Q: What is the target, and where does the binder sit?

A: The target is small nuclear ribonucleoprotein Sm D2 from seed plants, a subunit of the spliceosomal Sm ring. The modelled site lies mainly on its beta strands and adjoining loops.

Q: Here is the target: MSRPMEEDAPSKNEEEEFNTGPLSVLMMSVKNNTHVLINCRNNRKLLGRVRAFDRHCNMVLENVREMWTEPGKTGKGKKKAQPVNKDRFISKMFLRGDSVIIVLRNPK

The starting binder is this nanobody: EVQLVESGGGLVQPGGSLRLSCAASGFTFSDYNMSWVRQAPGKGLEWVATIFTIIYLNMYVDSVKGRFTISRDNAKKSLYLQMNSLRAEDTAVYYCARGRRDKPYVLIWGDFDHRGQGTLVTVSS

The two are predicted to dock like this:
């Protein structure tokens, strides 16, 4: 913001790769304010909008629905322990790229 | 050992300006998101601004947008906060804070693992 240098800004070649390469899902989310679904190594799924990203898949996400499952509470051992779906809303987060397994377009 | 040392606070009149600095040592500064947080007298800690490792991305609390500018110099391992058009409600101890990296993701305004001792900014006639 206060730095006039573009040291880490995408070059024209990098921008073209972002538009056509495997990171295009993230670029489309930034450009069109659309959702992506992200599977993370911590067994969580994140549905949100990409505010910014870099070539290492580090991301700032907005309006995120974090989703996961937990074992159900039961006093009868492993029988009847149905998974419980959990979620929470996170308005803004920073996601480390090394924690990303896969990024998918929102299916609608 | 991680160290964060803030400086540049002081007494300033409303409408004035101050520039805060934070000298970092003991870690690879460029790898971390860095934030300013503040604590007004008798109040809890308030997030002010964050500068991310993703280039050209800074975020601010609404009350300071357009008046404060966060910046960093990775070569000097320094974080800065330029504060313009200061108001009495900006009076607080300002802390430099390092974002956590030991979790897959972190909340922008609450997941810090180190904080400096703070520098006092007083905006008063």

How should I read the results?

A: Every structure is a computed model, and every binding outcome is predicted rather than measured. Numbering is sequential along each chain, with no antibody scheme. Each round edits the reference, meaning the best binder so far.

Q: Which binds more tightly, the reference or a variant with p.Tyr56Phe, p.Leu57Lys and p.Pro104Leu?

A: The reference, by a wide predicted margin. Its Tyr56 touches target Ala9, Leu57 rests on target Arg51, Ala52 and Val60, and Pro104 meets target Asn42 and Arg96. Lysine may suit that partly hydrophobic, partly positive patch poorly, but the variant cannot be placed reliably.

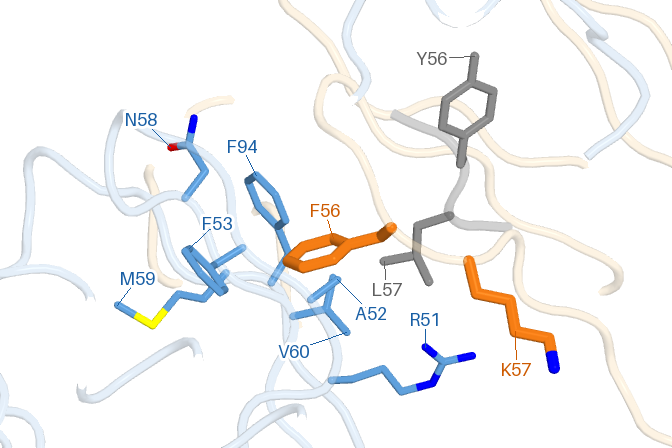
Edits p.Tyr56Phe and p.Leu57Lys are overlaid on the reference pose near target Arg51 and Val60, with old side chains gray, new ones orange and target residues blue. The close-ups each come from a single predicted structure, whose polar contacts are dashed; the text counts only contacts that most of the models share.

Q: Should p.Met59Lys, p.Tyr105Ile and p.Val106Phe weaken binding?

A: Yes, the predicted loss is large. Binder Met59 originally touches target Val60 and Lys92, so lysine might be repelled. Binder Tyr105 hydrogen-bonds to target Asn42 and Glu66, while binder Val106 pairs backbones with target Phe94. The new contacts are uncertain.

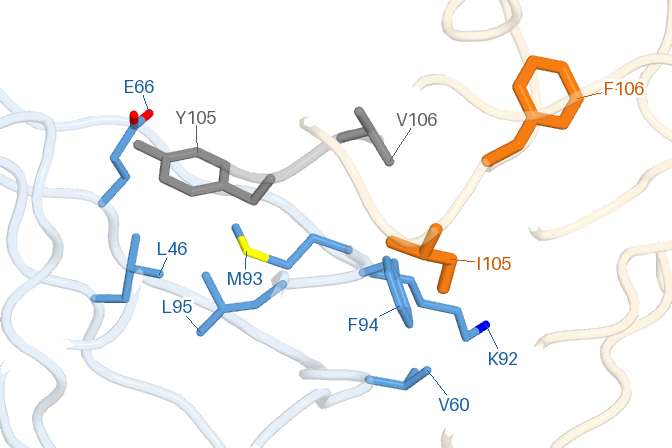
Edits p.Tyr105Ile and p.Val106Phe are overlaid on the reference pose near target Glu66 and Phe94.

Q: How do p.Thr53Glu, p.Ile55Phe and p.Lys103Arg sort: stronger, weaker or unchanged?

A: Weaker, in the prediction. Binder Thr53 and Lys103 only graze target Phe94 and Arg96 respectively, and binder Ile55 touches target Asp8 and Ala9. With no dependable new pose, these contacts leave the loss unexplained.

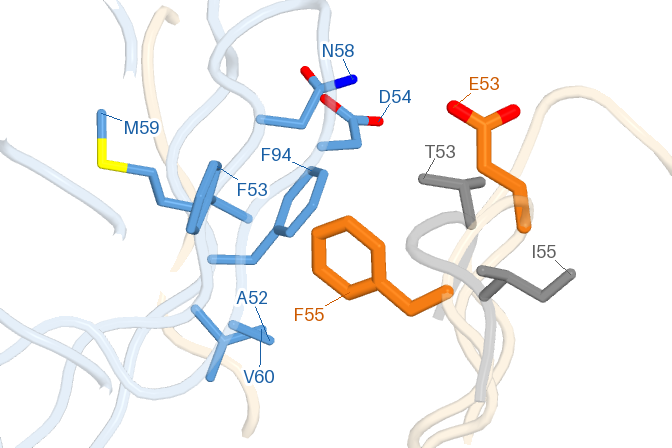
Edits p.Ile55Phe and p.Thr53Glu appear with target Asn58 and Phe94.

Q: Does the reference or a variant with p.Asn33Leu, p.Ile54Thr and p.Lys103Trp bind more tightly?

A: The reference is predicted to. Its Asn33 and Ile54 both touch target Phe94, with Ile54 also reaching target Ala52, Phe53, Asn58 and Met59. Threonine offers less hydrophobic surface, but the variant's placement is unresolved and no single edit can be blamed.

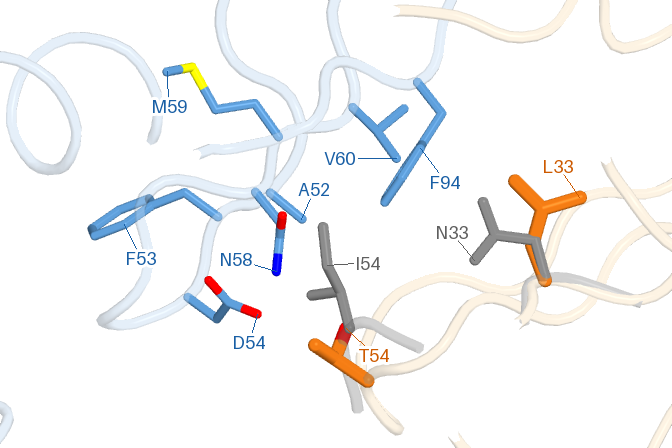
Edits p.Ile54Thr and p.Asn33Leu are overlaid on the reference pose near target Phe53 and Phe94.

Q: Should p.Leu107Asp alone bind worse?

A: No, it is predicted to bind far better, and becomes the reference. The leucine lies against target Ile90, whereas aspartate just brushes target Lys92. Neighbouring binder Ile108 gains a backbone hydrogen bond with that lysine, while binder Ile55 and Tyr56 release target Asp8 and Ala9 respectively. A negative charge near Lys92 may help the binder's CDR3 loop settle along the strand.

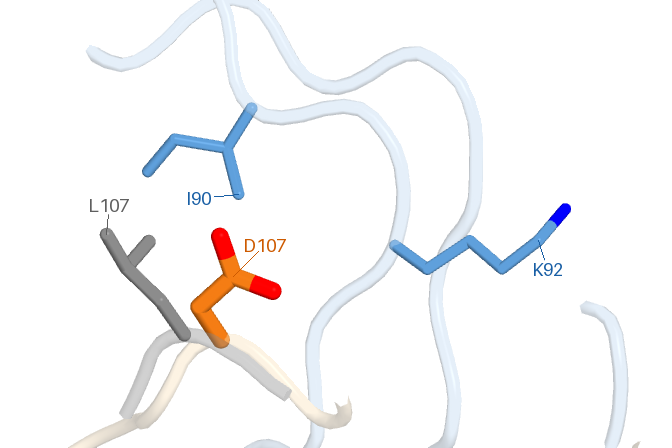
Edit p.Leu107Asp appears with target Ile90 and Lys92.

Q: Are p.Phe52Tyr, p.Ile55Val and p.Tyr56Lys together stronger, weaker or no different?

A: Much weaker, as modelled, and without a trustworthy pose. Binder Ile55 and Tyr56 have no stable contacts in the reference, but Phe52 sits against target Val60 and Phe94. An added hydroxyl might be awkward on that hydrophobic surface.

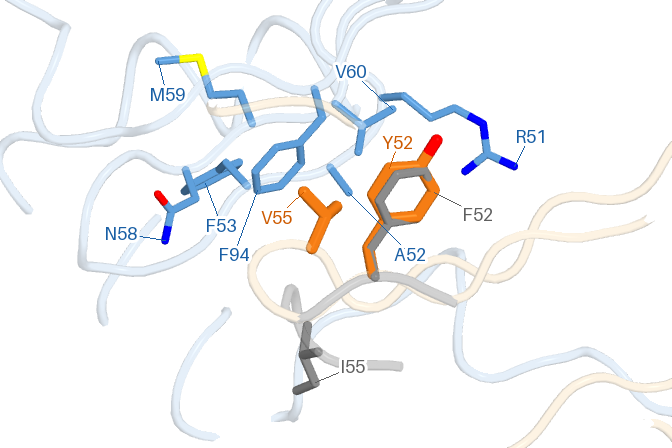
Edits p.Ile55Val and p.Phe52Tyr are overlaid on the reference pose near target Val60 and Phe94.

Q: Compare p.Thr53Trp, p.Leu57Lys and p.Ile108Thr with the reference: which holds tighter?

A: The reference, with far stronger predicted binding. The pose shifts, and although binder Trp53 gains packing against target Phe94, Lys57 loses target Val60. Binder Thr108 keeps its backbone bond but loses target Phe94. Reduced hydrophobic contact at those positions plausibly outweighs the gain.

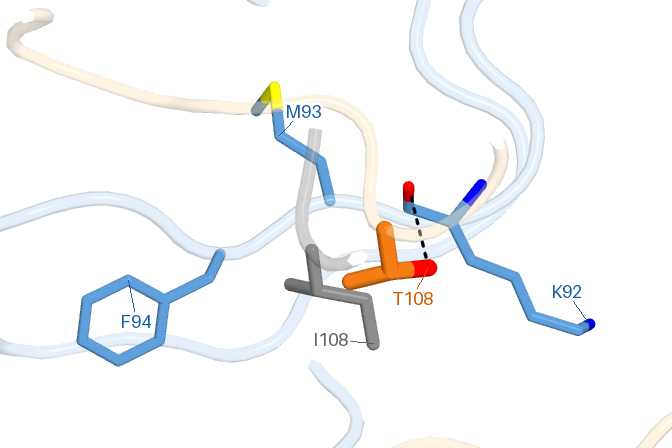
Edit p.Ile108Thr appears with target Lys92, Met93 and Phe94.

Q: Would p.Tyr105Leu by itself weaken binding?

A: Yes, greatly, according to the prediction. The tyrosine nestles among target Cys40, Leu46, Met93 and Leu95 while hydrogen-bonding to Asn42 and Glu66. Leucine's side chain cannot make those bonds, which probably matters in this background, though its placement is uncertain.

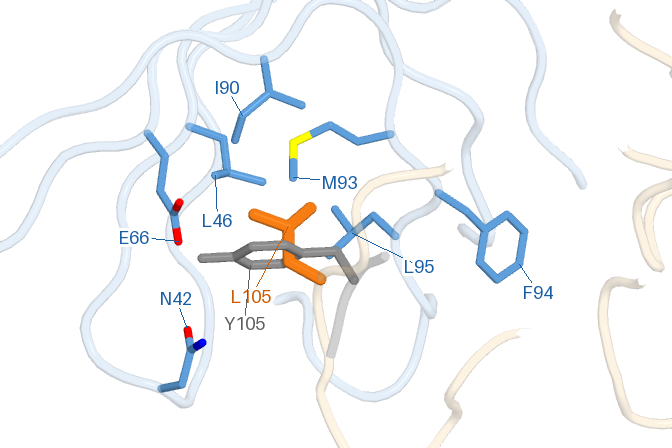
Edit p.Tyr105Leu appears with target Asn42, Leu46 and Glu66.

Q: Sort p.Phe52Ile, p.Met59Asn and p.Arg101Leu: stronger, weaker or unchanged?

A: Far weaker is the prediction. Binder Phe52 loses its ring beside target Phe94, and a shorter, polar residue replaces the methionine spanning target Arg51, Val60, Glu62 and Lys92. Lost packing may outweigh removing a positive charge near target Arg96, but no reliable pose confirms this.

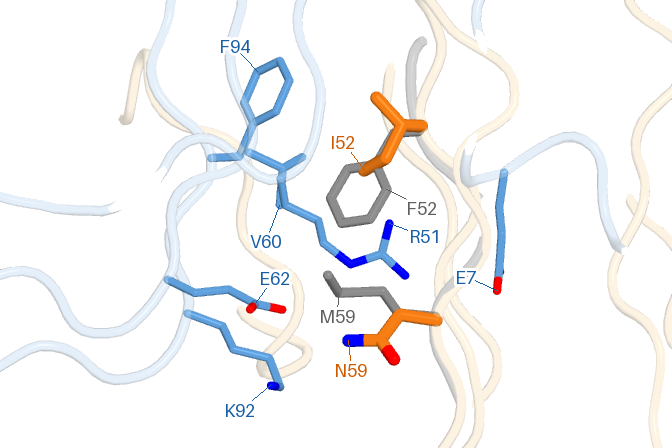
Edits p.Met59Asn and p.Phe52Ile are overlaid on the reference pose near target Val60, Lys92 and Phe94.

Q: Which is tighter, the reference or p.Ile55Phe with p.Asn58His and p.Tyr105Trp?

A: The reference, by a large computed margin. Its Ile55 and Asn58 lack steady contacts, so suspicion falls on position 105, where bulkier tryptophan may not reproduce tyrosine's fit. The variant's contacts remain unclear.

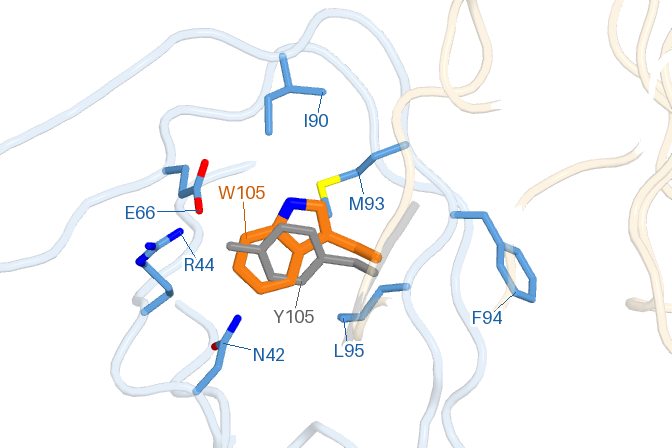
Edit p.Tyr105Trp appears with target Asn42, Arg44 and Glu66.

Q: Should I expect worse binding from p.Tyr56Phe, p.Leu57Phe and p.Arg101Asn?

A: No, predicted binding improves, and all three carry forward. Binder Phe57 keeps target Ala52 and Val60 and adds Arg51. Binder Asn101 preserves a backbone hydrogen bond to target Arg96 without arginine's like charge. Either could help, while binder Phe56 makes no lasting contact. Framework Trp47 also reaches target Lys92.

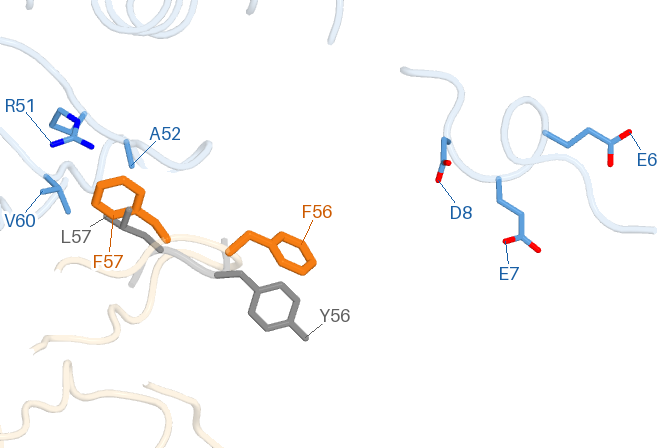
Edits p.Leu57Phe and p.Tyr56Phe appear with target Arg51, Ala52 and Val60.

Q: Where do p.Ile54Gly, p.Met59Tyr and p.Tyr105Ile fall: stronger, weaker or unchanged?

A: Much weaker, by prediction, with no convincing pose. Glycine removes a side chain touching target Phe53 and Phe94, tyrosine adds bulk beside target Glu62 and Lys92, and isoleucine lacks the hydroxyl for target Asn42 and Glu66. Their effects cannot be separated.

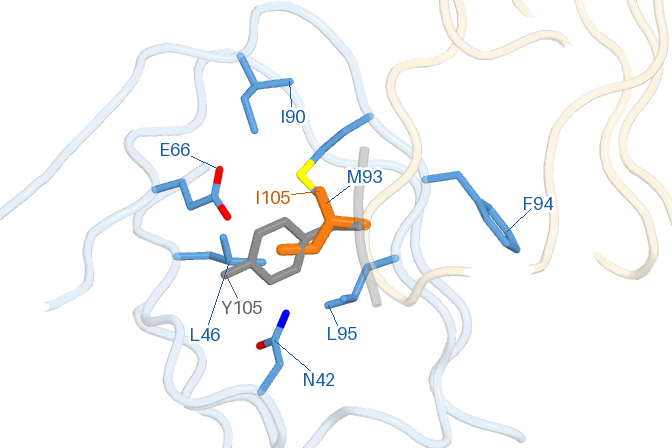
Edit p.Tyr105Ile appears with target Asn42, Leu46 and Glu66.

Q: Between the reference and p.Phe57Trp with p.Lys103Asp and p.Ile108Gln, which binds better?

A: The reference is expected to, by far. The variant docks differently: binder Trp57 leaves target Val60 for the area around Trp68, and binder Asp103 hydrogen-bonds to target His35. Binder Gln108 loses isoleucine's hold on target Lys92 through Phe94, suggesting the original site suits this combination poorly.

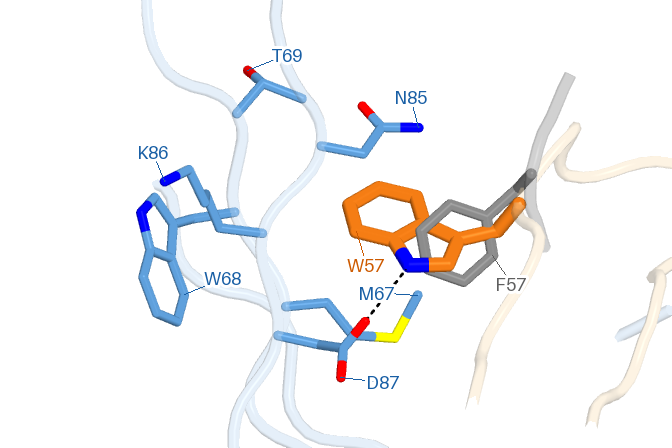
Edit p.Phe57Trp appears near target Trp68 and Asp87, with the old binder overlaid on the new pose.

Q: Would p.Pro104Asp, p.Tyr105Ile and p.Trp109Glu bind worse?

A: No, predicted binding is about the same, so the reference stays. Binder Ile105 still touches target Leu46 and Met93 but loses tyrosine's hydrogen bonds. Binder Asp104 keeps the backbone bond to target Arg96, though near negative target Asp98. Where binder Trp109 skims target Ser91, glutamate forms a salt bridge with target Lys92, possibly offsetting those costs.

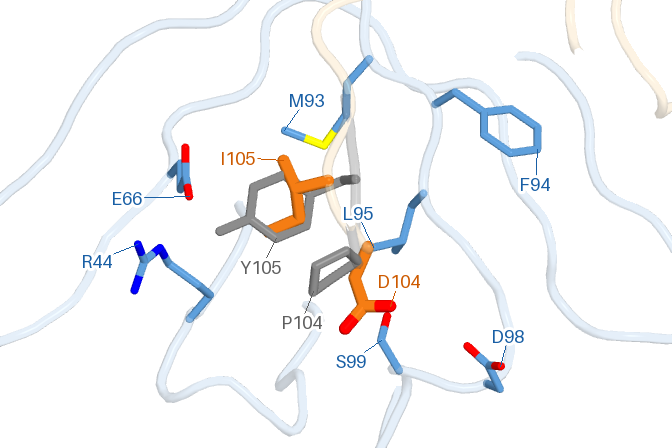
Edits p.Tyr105Ile and p.Pro104Asp appear with target Glu66, Met93 and Asp98.

Q: Do p.Thr53His, p.Phe56Tyr and p.Trp109Glu make binding stronger, weaker or no different?

A: Stronger, as computed, and this becomes the reference. Binder Glu109 again bridges to target Lys92, His53 presses against target Phe94 where threonine hardly reaches, and binder Tyr56 has no steady partner. Binder Ile55 gains target Asn58, Met59 and Phe94, while binder Asn33 and Ile54 lose contacts. Charge pairing and repacking may both contribute.

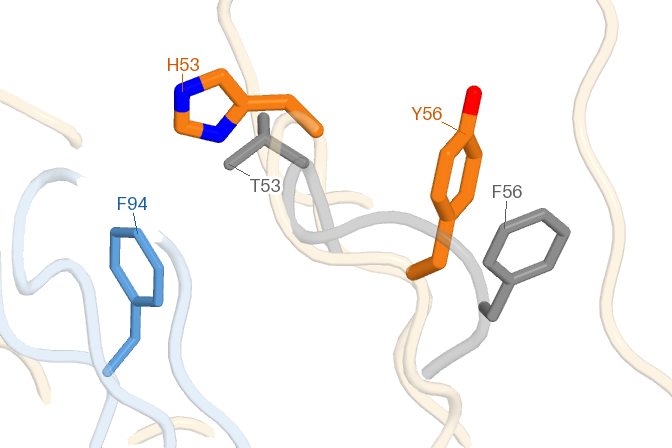
Edits p.Phe56Tyr and p.Thr53His appear with target Phe94.

Q: Compare p.Phe52Asn, p.Pro104Ala and p.Tyr105Pro with the reference: which binds more tightly?

A: The reference, with a large predicted advantage. The edits remove aromatic rings from both the target's Val60 and Leu46 patches, and proline at 105 may distort the binder's backbone pairing. The resulting pose is too uncertain to tell.

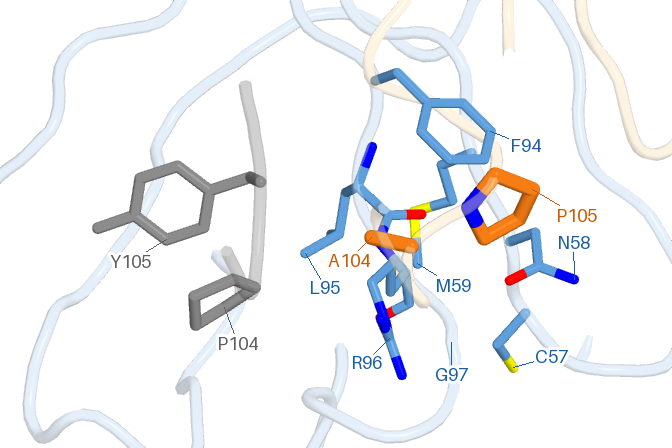
Edits p.Tyr105Pro and p.Pro104Ala are overlaid on the reference pose near target Leu95 and Arg96.

Q: Should p.Ile54Thr alone weaken binding?

A: No, the predictions are about equal, and the reference stays. Isoleucine rests on target Asn58 and Phe94, which threonine only grazes. Binder His53 also loses target Phe94, but binder Ile55 gains target Phe53 and Asp54, perhaps compensating.

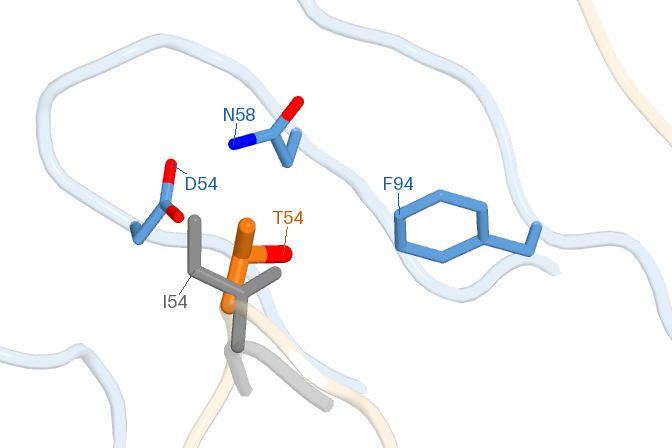
Edit p.Ile54Thr appears with target Asp54, Asn58 and Phe94.

Q: Which design ranks best overall?

A: The one carrying p.Thr53His, p.Leu57Phe, p.Arg101Asn, p.Leu107Asp and p.Trp109Glu. It has a confidently modelled interface and is predicted to bind far better than the start.

Its sequence is: EVQLVESGGGLVQPGGSLRLSCAASGFTFSDYNMSWVRQAPGKGLEWVATIFHIIYFNMYVDSVKGRFTISRDNAKKSLYLQMNSLRAEDTAVYYCARGRNDKPYVDIEGDFDHRGQGTLVTVSS

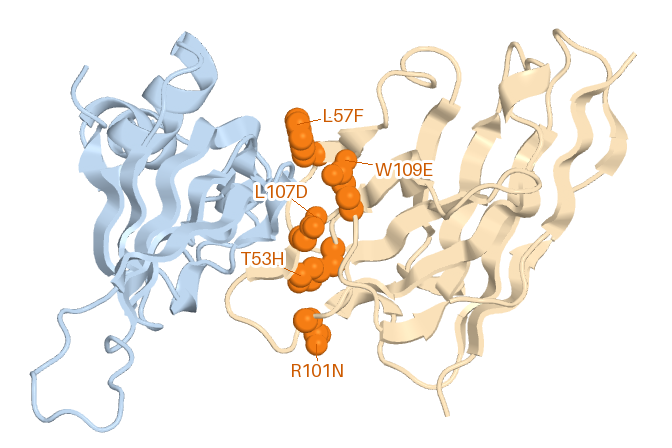
The final complex shows the target in pale blue, the binder in pale orange, and side chains differing from the start as orange spheres.

Q: What does this target want from a binder?

A: The predictions favor a CDR3 running along the target's strand, with binder positions 104, 106 and 108 pairing backbones with target Arg96, Phe94 and Lys92. They favor acidic side chains near target Lys92, at binder 107 and probably 109, though only Asp107 shows its benefit in isolation. Neutral Asn101 appears to suit target Arg96.

They also favor hydrophobic cover for target Val60 and Phe94 from binder Phe52, Phe57, Met59 and Ile108. Tyrosine at binder 105 combines packing with hydrogen bonds, and a replacement breaks even only as isoleucine alongside Asp104 and Glu109. Binder 54 tolerates threonine in the final background. The predictions discourage leucine at 105 and, less certainly because the edits come in groups, lysine at 57, polar residues at 108, and replacing binder Phe52 or Met59.